The surface this binder covers on the bacterial ferric uptake regulation protein is a patch of helices and loops, where nonpolar side chains lie beside polar and charged ones. The binder is a helical minibinder of 94 residues.

Target sequence: MQTEILNKTLQNRSINPTAMRLLVLDKLMNAEVALSLADLEIEMDQADRVTIYRTLKTFEENKLIHSIEDGTGSIKYALCESSCKCTPEFTHAHFHCNNCNQTFCLRNIHVPEIKLPKNFEAEQSSFILKGICDQCKQ

Starting binder sequence: SSRYFRALEYYKEKVKRVKSIEEYIIALDYFDKAVAKGLRGEMRNSEEFIREAFEVMEEFKRVAKEKGWDELFRQDFKELREMLDEAMEEAKAN

All structures here, and the effect of every change, are computed predictions rather than measurements. At the start, the binder's second helix lies across target A19, M20 and L23 and reaches the loop around D48, while its fourth helix meets the target near T18. Each mutant is made from the best design so far, called the parent sequence, and compared with it.

The first mutant is I25M. Binder I25, in the second helix, rests against target A19, M20 and L23. The change is predicted to hurt badly. The mutant has no reliable placement on the target, but a plausible reason is that long, flexible methionine fits this nonpolar patch less snugly than isoleucine.

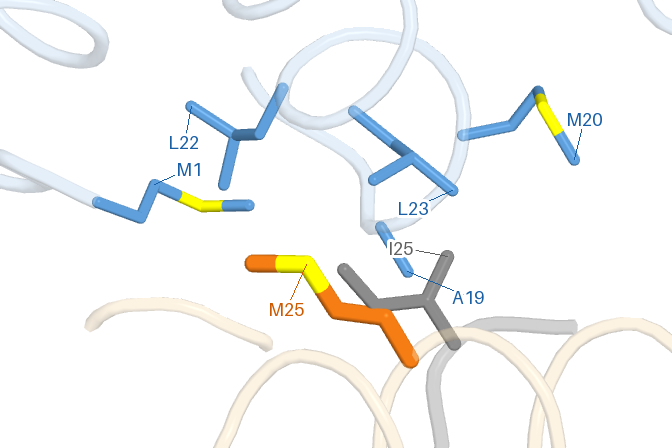
I25M is shown with the old side chain in gray, the new one in orange, and target M1, A19, M20, L22 and L23 in blue. Here and below, any dashes link polar atoms that lie close in one sampled model; some don't hold up in repeat predictions, and the text doesn't count them.

E79A shortens a fourth-helix glutamate that only grazes target T18. In predicted binding, the advantage goes to the parent sequence by a wide margin. No dependable complex emerges, and so faint an original contact does not explain so large a loss.

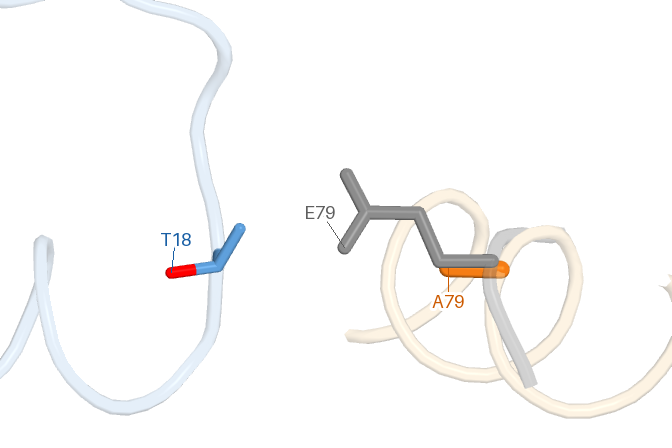
Binder change E79A is shown beside target T18.

L72S replaces a fourth-helix leucine that leans on target T3. The mutant is computed to fall far short of the parent sequence. Its position on the target is uncertain; small, polar serine probably cannot supply the nonpolar packing that leucine does.

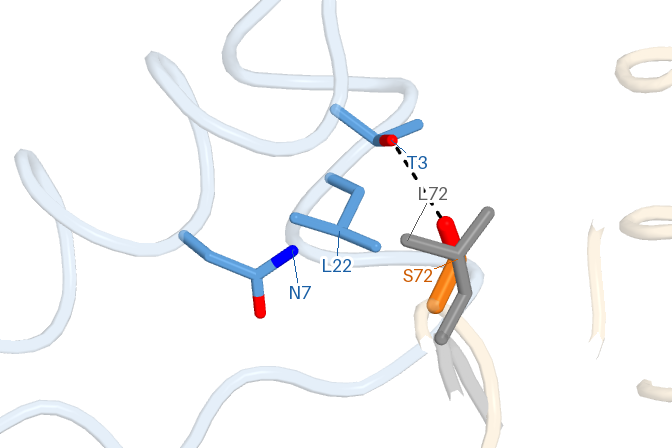
L72S is shown with target T3, N7 and L22.

Q75S, a turn further along, alters a glutamine lying against target loop residue N16. Relative to the parent sequence, it makes a poorer predicted binder. Serine only brushes target N16 and P17, which suggests that reaching this loop takes a longer side chain.

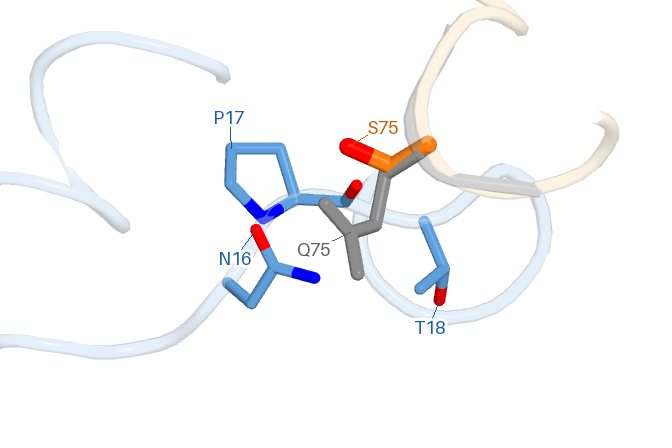
Q75S is shown with target N16, P17 and T18.

I25L swaps the isoleucine on target A19, M20 and L23 for its isomer. In the prediction, this change hurts greatly, leaving no trustworthy bound arrangement. Leucine is equally large but branches one carbon further from the backbone, so shape appears to matter with the binder seated this way.

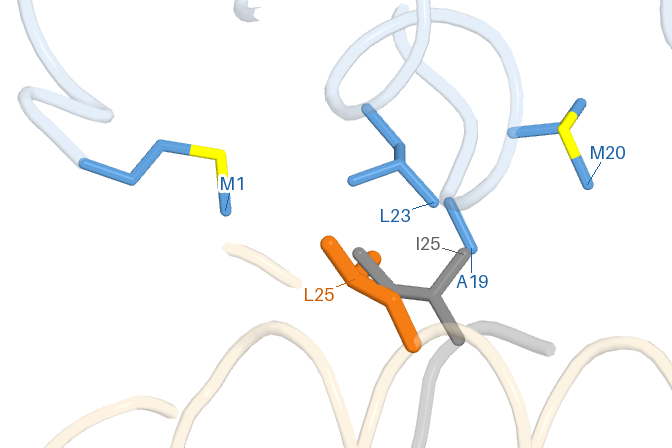
I25L is shown among target M1, A19, M20 and L23.

K14M changes a first-helix lysine that lightly touches target Q46. Between mutant and parent sequence, modelled binding favors the parent. The mutant cannot be placed with confidence. Methionine keeps much of lysine's length, so the lost charge may matter, though the contacts offer little evidence.

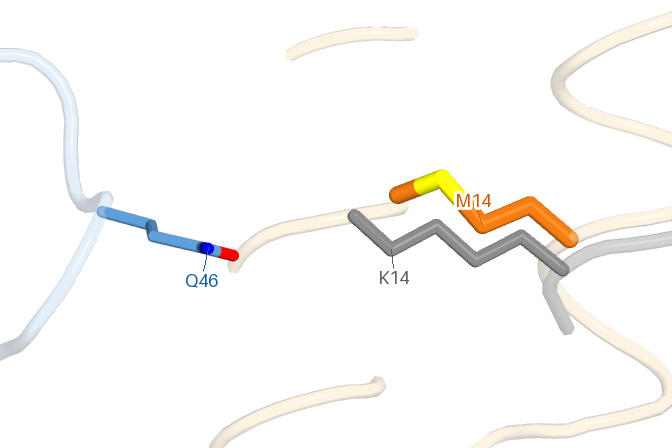
K14M is shown near target Q46.

D76Y replaces a fourth-helix aspartate that sits against target T18 and A19 and hydrogen-bonds to the A19 backbone. The mutant is predicted to underperform the parent sequence severely, and it finds no convincing fit. Aspartate is well suited to accepting a bond from an exposed backbone NH at the start of a helix; tyrosine probably loses that bond and crowds the site.

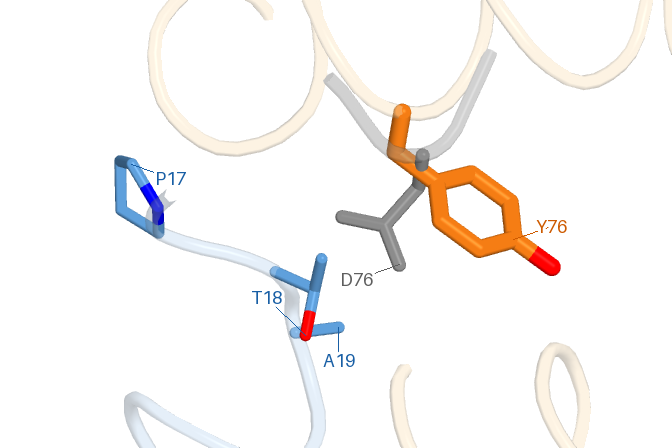
D76Y, laid onto the parent sequence's pose, is shown with target P17, T18 and A19.

I26H alters a second-helix isoleucine in contact with target L23 and A47. The expected result is a much poorer binder than the parent sequence. The new contacts cannot be read reliably, but a polar ring is likely a poor partner for those two nonpolar side chains.

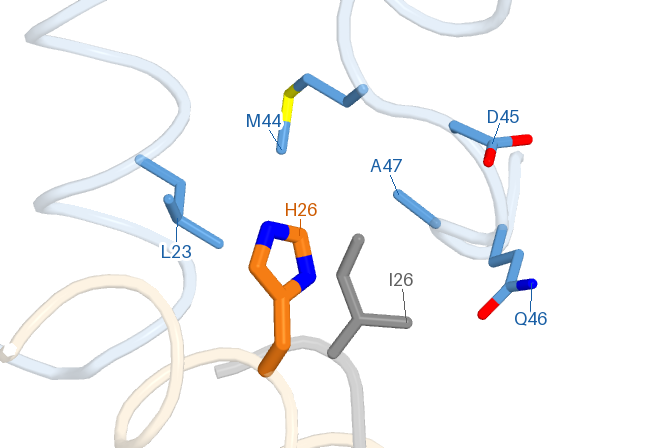
I26H is shown with target L23 and M44 through A47.

K33R exchanges a second-helix lysine that forms a salt bridge with target D48 and a hydrogen bond to target T51. The change seems to hurt predicted binding, and the bound geometry becomes uncertain. Since the positive charge is kept, arginine's bulkier tip may be the difficulty.

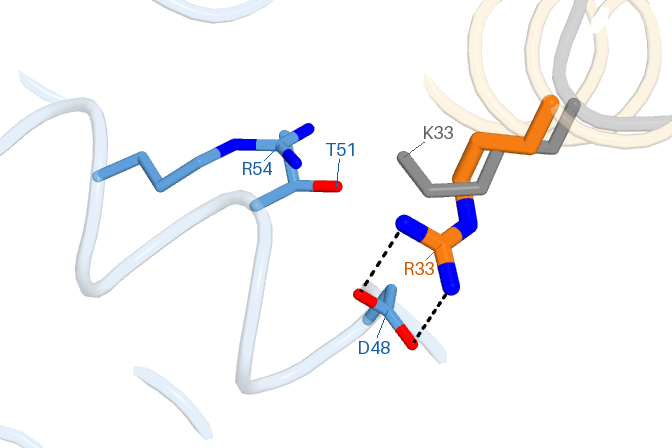
K33R is shown with target D48, T51 and R54.

D29Y replaces a second-helix aspartate that touches target M20, hydrogen-bonds to T51 and lies near the like charge of D48. In the computed comparison, the parent sequence holds a large advantage. No credible complex results. Tyrosine removes the charge conflict, but its ring probably needs more room than this spot offers.

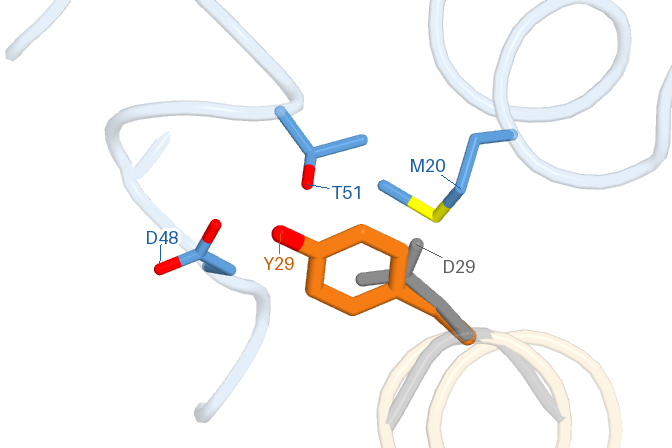
D29Y, laid onto the parent sequence's pose, is shown with target M20, D48 and T51.

K14A trims the lysine that skims target Q46 to a methyl group. This mutant ranks below the parent sequence in predicted binding. Alanine makes no consistent target contact. Together with K14M, this hints that lysine's charged tip contributes, although its light contact does not show how.

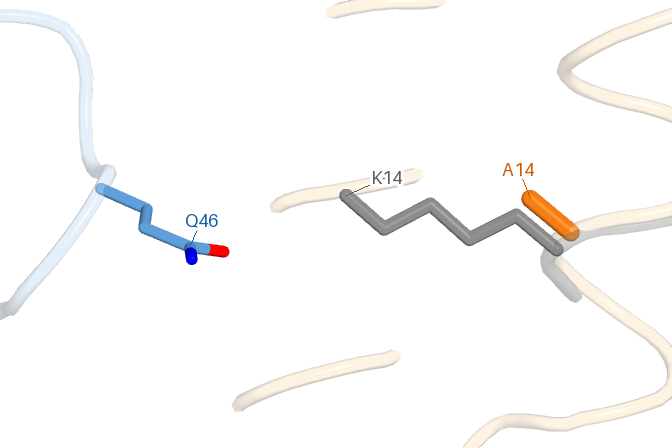
K14A is shown near target Q46.

E22P puts proline early in the second helix, where glutamate touches target L23 and forms a salt bridge with target K27. The mutant is predicted to bind about as well as the parent sequence, which is retained. Proline has no lasting target contact, while binder I26 gains contact with target Q46, and binder Q75 with target P17. Either the salt bridge is worth little or these gains offset it.

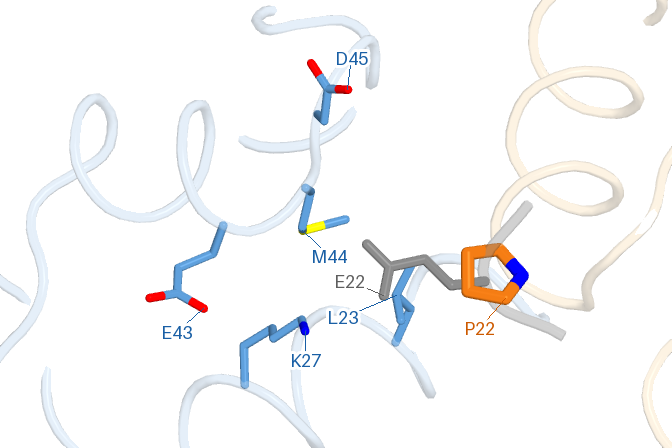
E22P is shown with target L23, K27, E43, M44 and D45.

D29G removes the side chain that meets target M20 and T51 and sits close to negatively charged D48. The change is predicted to help greatly, and this mutant becomes the parent sequence. Glycine barely reaches target M20 and Q46, and the binder shifts. Binder I21, I25 and L28 gain contacts with target T3, L22 and A19, respectively. Binder E22 loses target L23 and K27, and I25 leaves target M20. Relief of charge repulsion may contribute, but tyrosine also removed the charge, so the room to settle differently probably matters too.

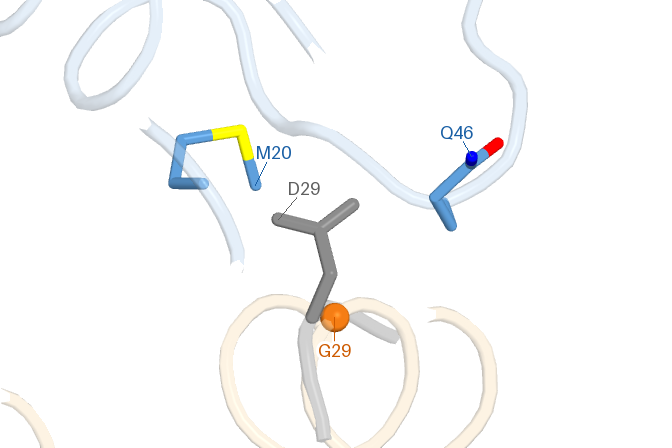
D29G is shown with target M20 and Q46, with the old binder laid onto the new pose.

Y30W enlarges the next residue, a tyrosine that now lies against target D45 and Q46 and hydrogen-bonds to D45. Predicted binding favors the parent sequence over this mutant. Tryptophan contacts target M20 and M44 instead. Binder E22 and I25 pick up target T3, but binder K33 loses its bond to the target D45 backbone. The larger ring, lacking a hydroxyl, may suit the polar loop less well.

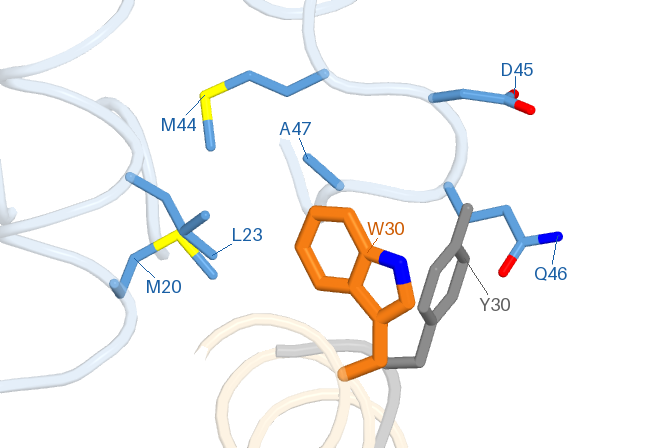
Y30W is shown with target M20, L23 and M44 through A47.

K33S shortens a lysine that, in the shifted pose, bonds to the target D45 backbone and touches Q46 and A47. The mutant outperforms the parent sequence in the prediction, so K33S is carried forward with D29G. Serine nestles against target A47 and D48 and hydrogen-bonds to the D48 backbone. Binder Y30 trades target D45 for A47, while binder E22 gains a hydrogen bond to target T3 and I25 gains packing there. A short polar side chain plausibly lets the helix sit closely against the loop.

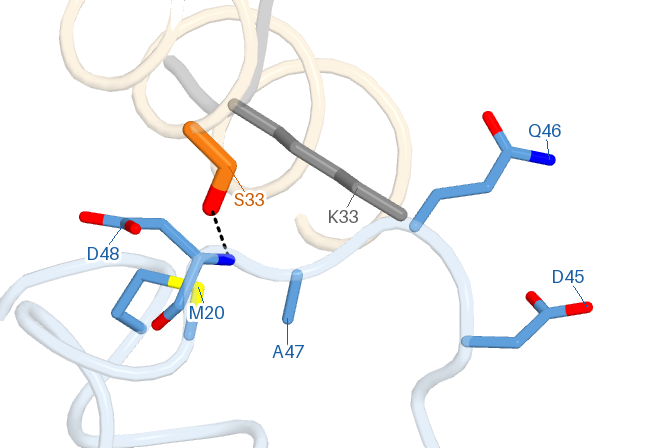
K33S is shown with target M20 and D45 through D48.

I25L is now made in the D29G/K33S background, where the isoleucine touches target M1, T3, A19, L22 and L23. It gives a roughly equivalent predicted binder, and the parent sequence stays. Leucine keeps only target M1 and L23, and binder E22 loses its bond to target T3, but binder L72 gains target L22 and binder F73 gains target A19. These gains may compensate. The same change was very costly in the starting design, so its effect appears to depend on how the binder sits.

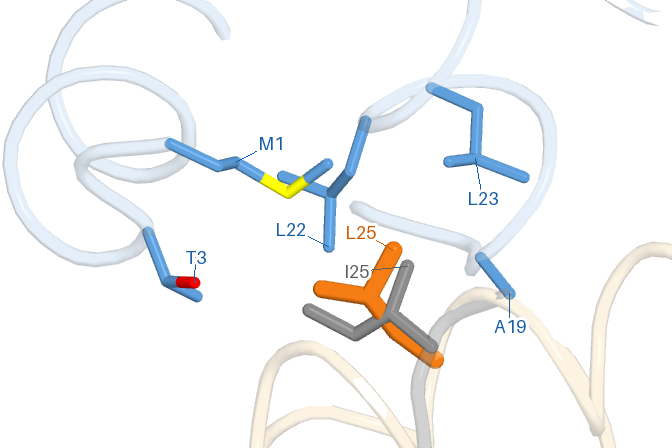
I25L is shown among target M1, T3, A19, L22 and L23.

S33Y replaces the serine that contacts target A47 and D48 and bonds to the D48 backbone. The change is expected to hurt binding and is not kept. Tyrosine touches target M20, A47 and D48 but lacks that backbone bond. Binder Y30 gains a bond to the target M44 backbone, while both it and binder K37 lose contacts with target Q46. As with arginine, bulk here seems to disturb the fit against the loop.

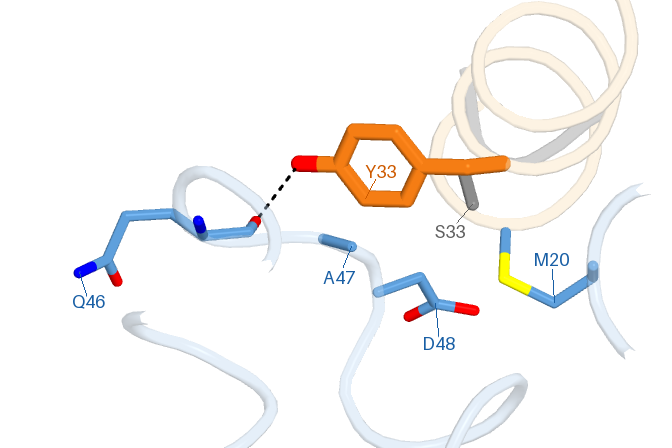
S33Y is shown with target M20, Q46, A47 and D48.

The best design of the series is D29G/K33S, which ranks far above the start and has a confidently predicted interface.

Final binder sequence: SSRYFRALEYYKEKVKRVKSIEEYIIALGYFDSAVAKGLRGEMRNSEEFIREAFEVMEEFKRVAKEKGWDELFRQDFKELREMLDEAMEEAKAN

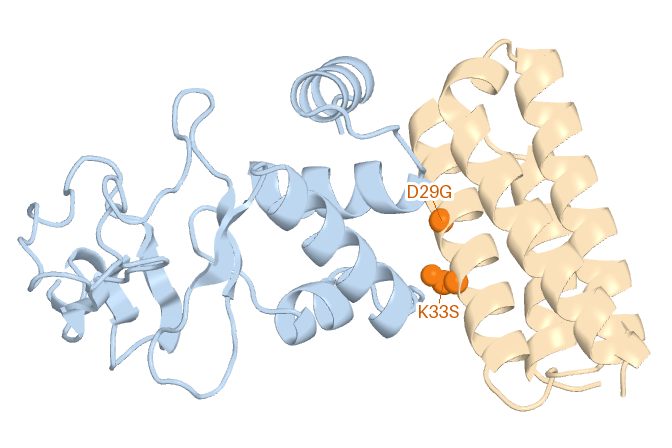
The final complex is shown with the target in pale blue, the binder in pale orange, and the changed positions, D29G/K33S, as orange spheres.

The predictions favor a nonpolar center, with binder I25 against target M1, T3, A19, L22 and L23. It is supported by binder I21 on target T3, L28 on target A19, and L72 on target N7 and P17. Isoleucine is the safest choice tried at binder position 25, as leucine matches it only in the D29G/K33S background. Facing the target loop from M44 to D48, the preferred binder residues are glycine at 29, tyrosine at 30 and a small hydrogen-bonding serine at 33. Binder Y11 and K37 also bond to target Q46, and binder R40 pairs with target D48, though no mutant tests these contacts.

On the fourth helix, the predictions favor a glutamine at 75 long enough to reach target N16, an aspartate at 76 for the target A19 backbone, and a glutamate at 79, which forms a salt bridge with target R21 in the final complex. Elsewhere on the binder, lysine is preferred at 14, while position 22 tolerates proline in the starting design. The predictions weigh against an acid or a large ring at 29, bulky side chains at 33, tryptophan at 30, methionine at 25, tyrosine at 76, and polar replacements for the nonpolar residues at 26 and 72.